Designing a nanobody against a putative pterin-4-alpha-carbinolamine dehydratase

A binder at this site must cover exposed leucine, alanine and tyrosine side chains while accommodating the acidic and basic groups among them, which are costly to strip of water. The surface is mostly helical, with adjoining loops, and belongs to a putative pterin-4-alpha-carbinolamine dehydratase from Micromonosporaceae.

Target sequence: MRALFTSRTKHDYLSDALTLLHGWTRDGEQIRRTLVMDDTQHAALTERVKVVADALRLRPDISRRDTETRIRVGHGDGEPLTEGEVLLAARIEDAYRAVTAD

Starting nanobody: QWQLVESGGGLVQAGGSLRLSCTASGFTIDNLAMGWYRQTAGNEREWVAWILSESLRVYADSVKGRFTISRDNAKNTVYLQMNSLKPEDTAVYYCAARTFGGRGSSYNEYWGQGTPVTVSS

Modelled complex:
Amino acid sequence: MRALFTSRTKHDYLSDALTLLHGWTRDGEQIRRTLVMDDTQHAALTERVKVVADALRLRPDISRRDTETRIRVGHGDGEPLTEGEVLLAARIEDAYRAVTAD
Amino acid sequence: QWQLVESGGGLVQAGGSLRLSCTASGFTIDNLAMGWYRQTAGNEREWVAWILSESLRVYADSVKGRFTISRDNAKNTVYLQMNSLKPEDTAVYYCAARTFGGRGSSYNEYWGQGTPVTVSS
């Protein structure tokens, strides 16, 4: 009979994933991203991010200042980043790429 | 029911290549973390790769530069392209999926039945 192993015996790939999120900076238990984009791109990005965030049951903070779109992911107070939050950040990068590629 | 079915395993000479496929049924993979593990007899399952997004893919050190994970959401399928295969890559390869609950912190893990890969010297 072959023993099945749980996730606690495997490499924690989230650390590797966070290292590869180069445009994101750590701010306490949150991560932040600032993107330069026009109003049309901001609106398109926001809609794409909303779809993914809703599916992951997450609520990232997206705001606009001048030519910058500013995004925060994470709980804020006390809780470390979850796998779903790291996944959301990775999907935001895909959405950014799609919106700016035209 | 929710299933993951791997295919593409087999016997290959060292230095060769194989492409594994993992197709999901009963759920869509779009918003899941998808990955590959492998296991040899008498050992723990070893993480191989995860794909979080098109631009974010992570690999175990032992396979970096040789293996590539990818996904095709329209086909509900994840792939593992294995190049420059070595005898130590011989294992049963398992597809894995992780789902998320509230705040993205909870997950269930789903596993396929595995596809055997043998790399002969």

Every structure and binding effect here is computed, not measured. Residues are numbered sequentially along each chain, without an antibody numbering scheme.

In the starting model, CDR2 lies against helices bearing target Tyr13, Leu87 and Arg91, while CDR3 reaches target Thr82, Glu83 and Gly84. Substitutions are always in the nanobody and are made on the working design, the best one so far, initially the starting sequence.

1. L52G with S53R, both in CDR2, is expected to reduce affinity greatly. Binder Leu52 normally rests against target Tyr13 and Leu87, and Ser53 hydrogen-bonds to the backbone of target Ala90. The variant cannot be placed reliably. Glycine removes the packing side chain and arginine brings positive charge near target Arg91, so either could be responsible.

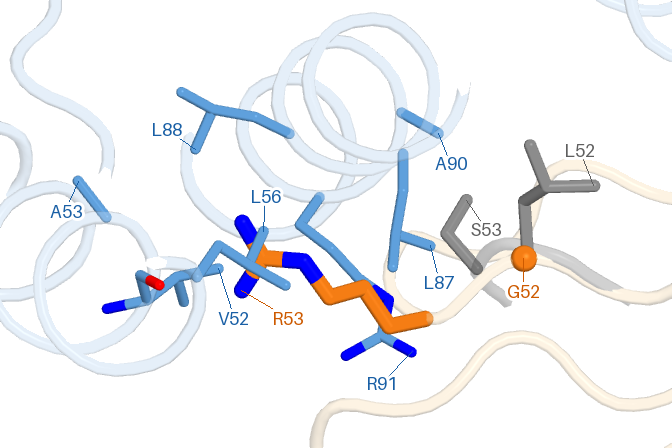
L52G and S53R overlaid on the earlier pose near target Leu87, Ala90 and Arg91, with old side chains gray, new ones orange and target residues blue. Only one of the repeated predictions is pictured each time, with dashes for its possible hydrogen bonds; a bond that most other predictions lack is treated as absent in the text.

2. S106F, in CDR3, leaves predicted binding about the same. The serine has no stable partner and the phenylalanine only grazes target Glu83, so the ring apparently finds little to cover. The starting sequence remains the working design.

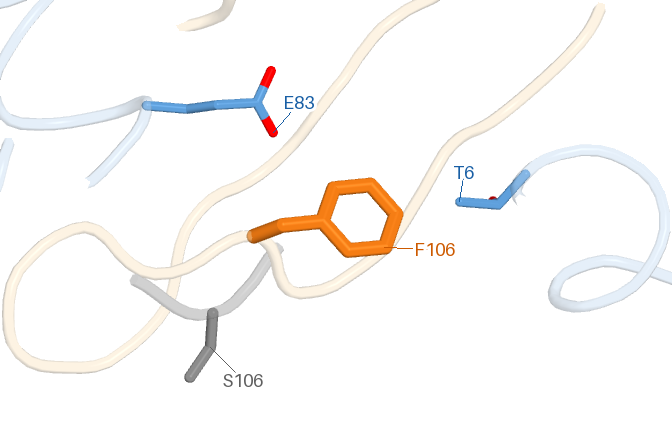
S106F beside target Thr6 and Glu83.

3. With N31Y in CDR1 and L52E in CDR2, predicted binding is sharply reduced. Binder Asn31 originally lies against target Ala55, and no dependable pose emerges for the variant. A carboxylate would plausibly be uncomfortable between target Tyr13 and Leu87, although the bulky new tyrosine may contribute.

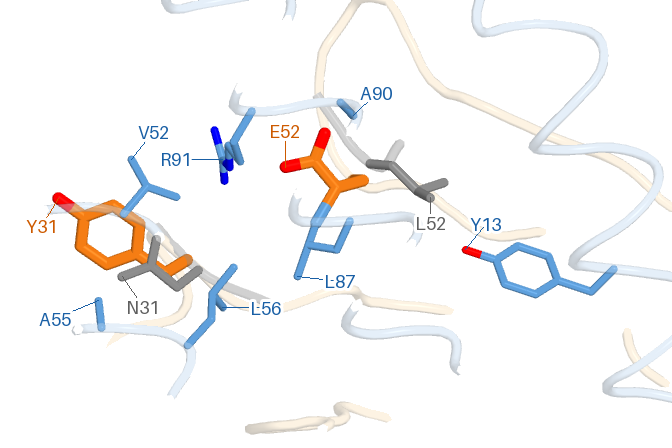
N31Y and L52E with target Tyr13, Ala55, Leu87 and Arg91.

4. F100Y, in CDR3, has little effect on predicted affinity and is not kept. Binder Phe100 nestles against target Leu56, Glu83, Gly84 and Leu87. Tyrosine retains the last three and hydrogen-bonds to Glu83, but packing on target Leu56 goes, as does that of framework Arg45 on target Phe5. Gains and losses may cancel.

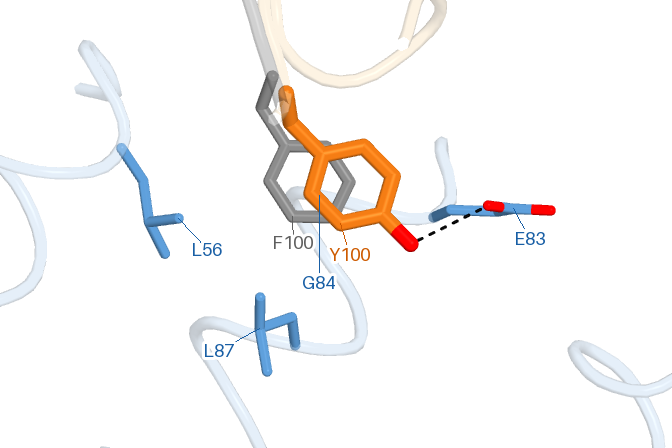
F100Y among target Leu56, Glu83, Gly84 and Leu87.

5. Combining A33F in CDR1 with Y59K in CDR2 greatly reduces predicted binding. Both original residues touch the target only lightly. The new ring presses on target Glu83 and Leu87, while the lysine gives up a glancing contact with target Asp16. Binder Ser53 loses its hydrogen bond to target Ala90 and its packing on Arg91, suggesting that added bulk disturbs CDR2, though neither substitution is tested alone.

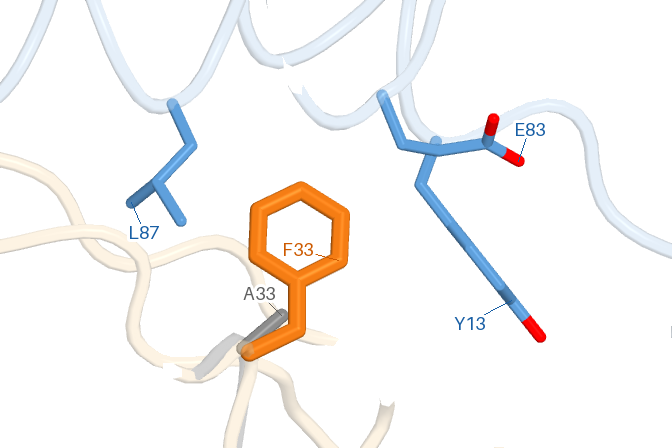
A33F next to target Tyr13, Glu83 and Leu87.

6. A33S in CDR1 and R98N in CDR3 are together expected to reduce affinity. The salt bridge from binder Arg98 to target Glu83 gives way to hydrogen bonds from binder Ser33, Asn98 and Ser106. Neutral donors may be a poor replacement for a countercharge, but binder Ser53 also loses the same contacts as in design 5.

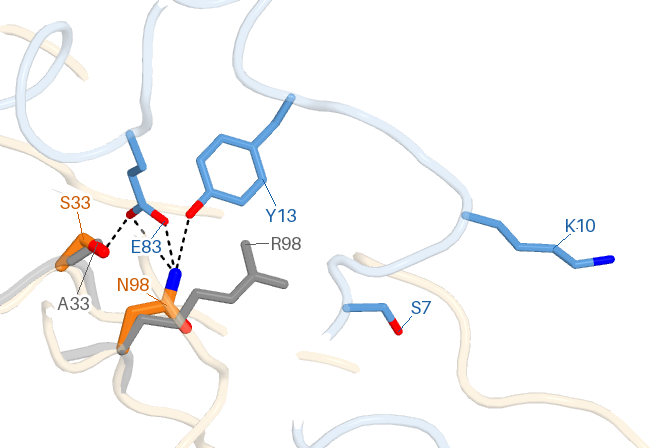
A33S and R98N with target Ser7, Lys10, Tyr13 and Glu83.

7. L52T alone causes a large drop in predicted binding. There is no trustworthy pose to inspect, but the effect belongs to this one CDR2 position. Threonine is shorter, more polar and branched at the beta carbon, and probably cannot span target Tyr13 and Leu87 as leucine does.

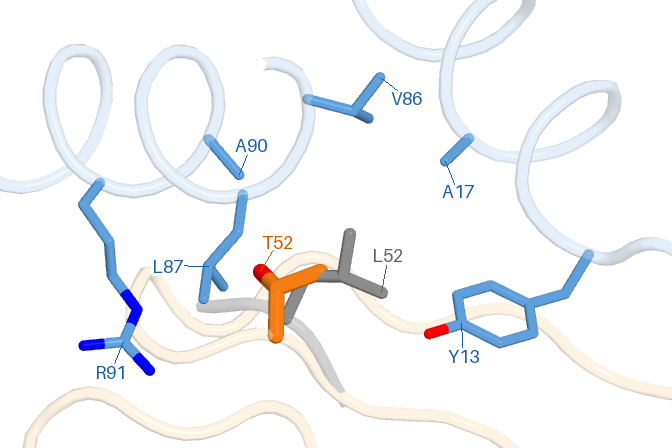
L52T overlaid on the earlier pose, near target Tyr13, Leu87, Ala90 and Arg91.

8. F100H reduces predicted binding. Of the phenylalanine's packing partners, histidine keeps only target Leu56, and further along CDR3, Arg103 and Gly104 lose their backbone hydrogen bonds to target Thr82. Binder Asn31 gains one to target Arg91. Since tyrosine is tolerated, this patch seems to prefer a six-membered ring to the smaller, more polar imidazole.

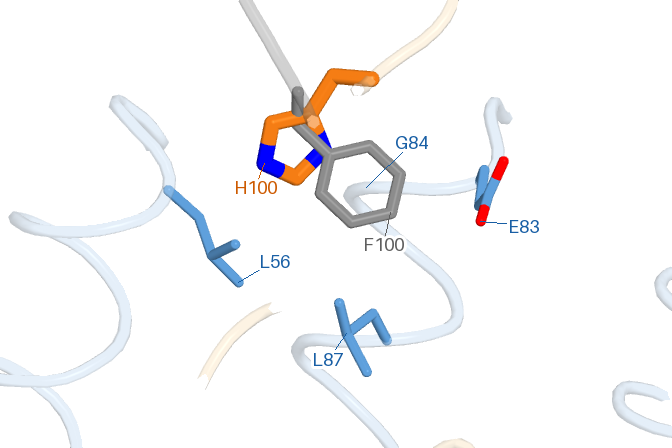
F100H among target Leu56, Glu83, Gly84 and Leu87.

9. After S106G and E109Q in CDR3, predicted binding is essentially unchanged, and neither is retained. These positions have no lasting target contact before or after. Binder Arg98 and Tyr107 gain packing on target Tyr13 and Glu83, respectively, perhaps offsetting lost contacts with target Thr82 and Phe5.

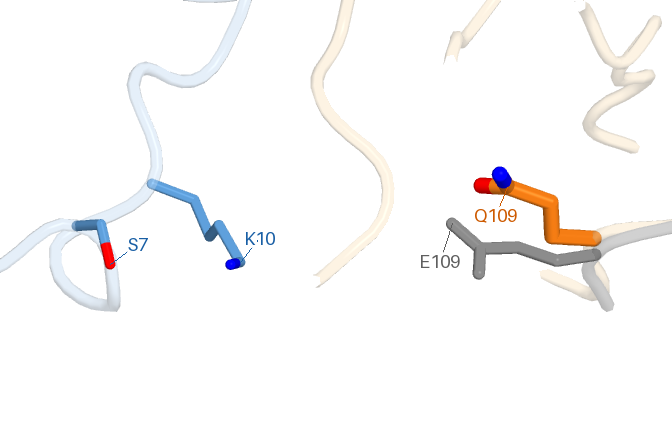
E109Q near target Ser7 and Lys10.

10. The CDR3 pair R98L and G101R is expected to weaken binding severely. Leucine cannot form the salt bridge to target Glu83, and arginine adds bulk and charge where glycine just brushes target Leu56 and Arg57. Both are plausible causes, and the modelled pose is too uncertain to distinguish them.

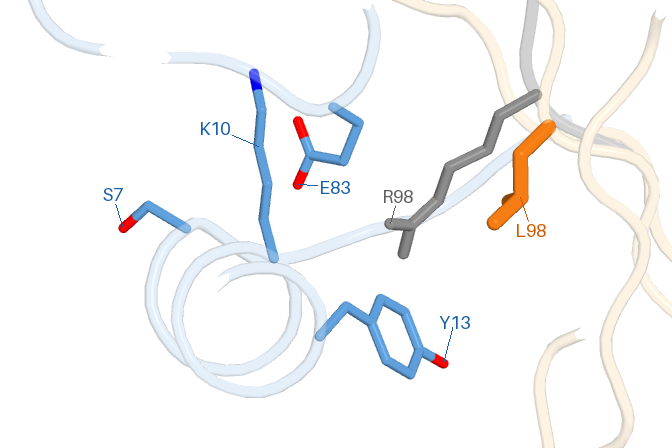
R98L with target Ser7, Lys10, Tyr13 and Glu83.

11. L56V in CDR2 with S106F in CDR3 is expected to enhance affinity, and both enter the working design. Valine covers the same hydrophobic patch as leucine, formed by target Ala17, Leu20, Leu21 and Ala90, while binder Phe106 has no stable partner. Because S106F alone is neutral, L56V is the likelier source. The compact valine may fit more easily, but the contacts do not explain the gain.

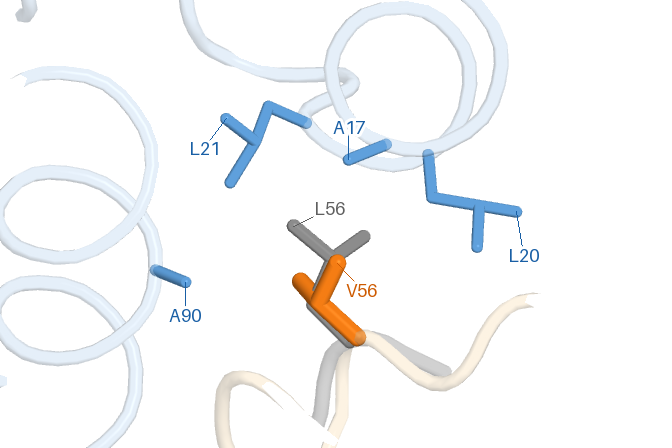
L56V against target Ala17, Leu20, Leu21 and Ala90.

12. R98T and N108Y, both in CDR3, lower predicted affinity substantially. In the working design, binder Arg98 pairs with target Glu83 and also lies against and hydrogen-bonds to target Tyr13. Threonine does none of this, the new tyrosine finds no partner, and the nanobody shifts. The repeated losses suggest a need for arginine's reach and charge, though each replacement comes with a second substitution.

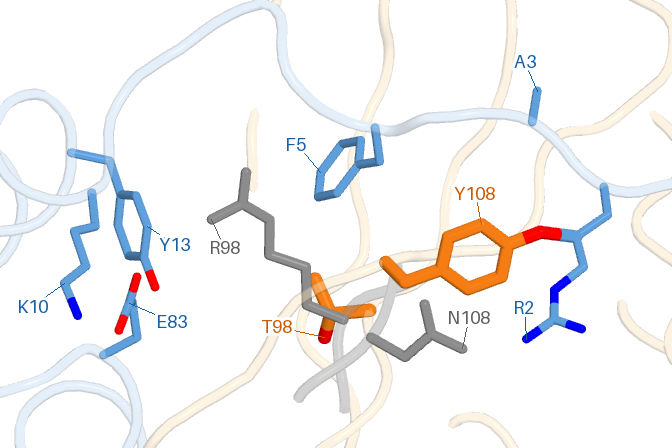
R98T and N108Y with target Phe5, Lys10, Tyr13 and Glu83.

13. R57K, in CDR2, makes no appreciable difference to predicted binding and is set aside. Either side chain merely skims target Leu20, so exchanging one positive residue for another probably alters little.

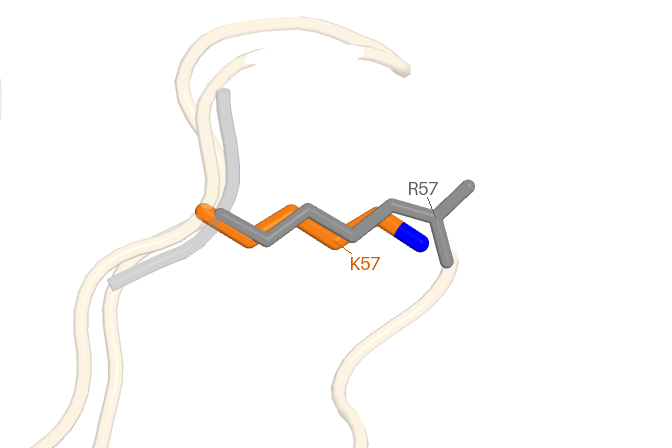
R57K, with no target residue close enough to draw.

14. With D30E in CDR1 and F100T in CDR3, predicted binding is reduced. Binder Glu30 preserves the backbone hydrogen bond to target Arg91, whereas Thr100 trades the ring's packing for a faint contact with target Leu56. Binder Leu32 and Leu52 also lose hydrogen bonds to target Arg91. Given design 8, the missing ring is the more plausible cause, though it is not isolated here.

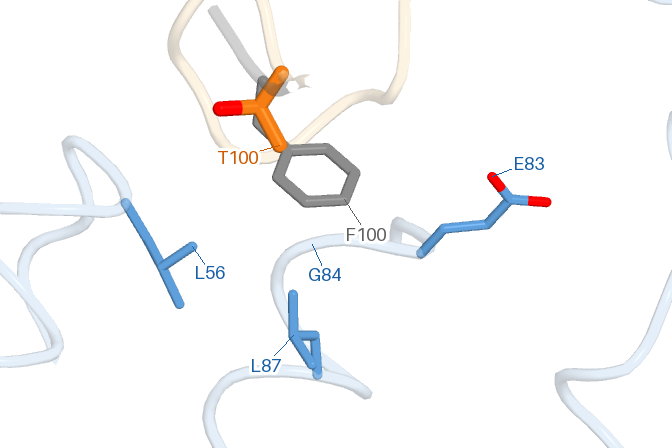
F100T among target Leu56, Glu83, Gly84 and Leu87.

15. A96V, at the base of CDR3, improves predicted binding and is carried forward. Neither alanine nor valine makes steady contact with the target. Binder Trp47 and Val58 actually lose packing on target Tyr13, as does Phe100 on target Leu56, so the contacts offer no explanation. Valine might support the loop from within the nanobody.

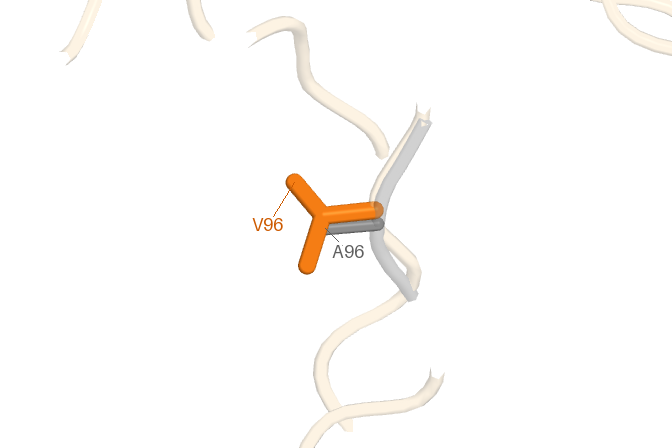
A96V, with no target residue within drawing range.

16. D30S in CDR1 plus T99S in CDR3 is expected to enhance affinity, and the pair joins the working design. Binder Ser30 keeps the backbone bond to target Arg91, and position 99 stays free of stable contacts. Elsewhere, binder Ala33 and Phe100 settle against target Tyr13, and Arg98 hydrogen-bonds to the backbone of target His11. The benefit may come from reseated loops, through either substitution or both.

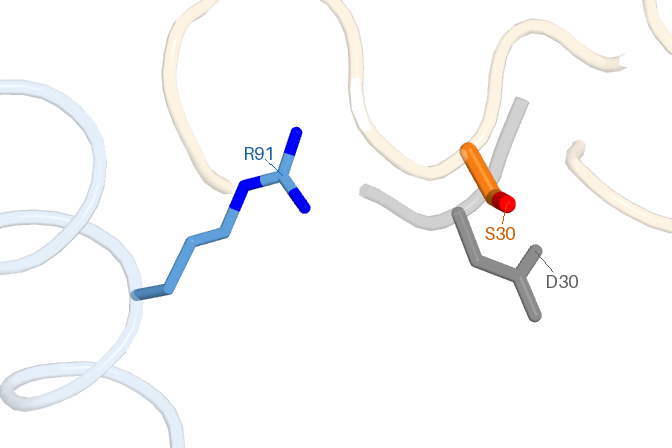
D30S beside target Arg91.

17. L52V in CDR2 and S105D in CDR3 bring a steep fall in predicted affinity. Valine still meets target Tyr13 and Leu87 but lacks leucine's packing on Ala90 and backbone bond to Arg91. Aspartate rests on target Thr82, which serine only grazes, and binder Trp50 loses a hydrogen bond to target His11. Insufficient reach at position 52 would agree with L52T, although the new charge may also matter.

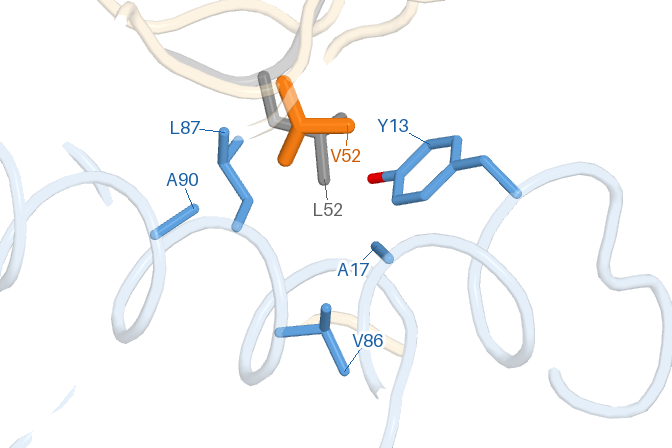
L52V with target Tyr13, Ala17, Val86, Leu87 and Ala90.

18. R103L and E109Y, both in CDR3, strongly reduce predicted binding. Binder Arg103 lies against target His75, forms a salt bridge with Asp77 and bonds through its backbone to Thr82. Leucine keeps none of these, and the tyrosine only brushes target Leu4, Phe5 and Glu83. The nanobody moves, perhaps because the loop has lost an anchor, though the tyrosine could share responsibility.

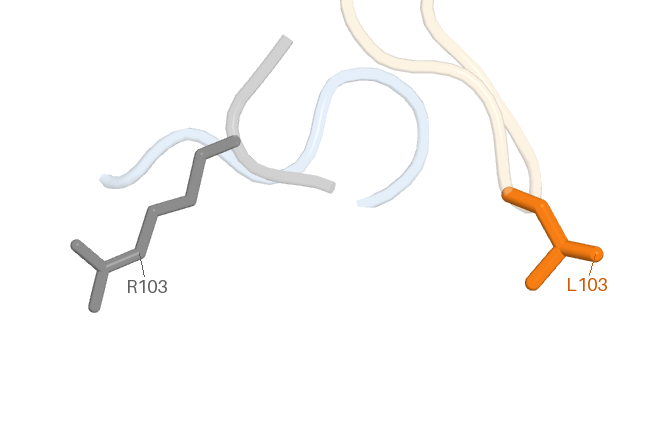
R103L, with the earlier binder overlaid on the new pose and no target residue near enough to draw.

Design 16 is the best overall. It carries D30S, L56V, A96V, T99S and S106F, its interface is modelled with confidence, and its predicted binding is greatly improved over the start.

Final nanobody: QWQLVESGGGLVQAGGSLRLSCTASGFTISNLAMGWYRQTAGNEREWVAWILSESVRVYADSVKGRFTISRDNAKNTVYLQMNSLKPEDTAVYYCVARSFGGRGSFYNEYWGQGTPVTVSS

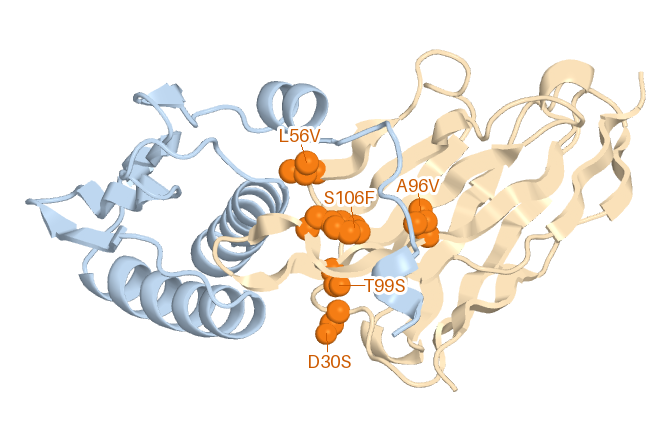
The final complex, with the target pale blue, the nanobody pale orange and side chains that differ from the start as orange spheres.

The predictions favor a hydrophobic center over target Tyr13 and Leu87, supplied by leucine at binder position 52 and phenylalanine, or comparably tyrosine, at 100. Single substitutions support both preferences. Beside this center, valine at binder position 56 suits the patch around target Leu20, while binder Ser53, Glu54 and Ser55 hydrogen-bond along the helix bearing target Ala90 and Asp94. The models also favor arginines at binder positions 98 and 103, facing target Glu83 and Asp77, although that evidence comes from paired substitutions.

They disfavor shorter or polar residues at binder position 52, smaller polar ones at 100, removal of either arginine, and possibly bulk at 33. Extra hydrogen bonds do not reliably compensate for lost packing or charge pairing. The predicted gains come with the central contacts left in place and mostly modest side-chain changes around them, including at positions that do not engage the target.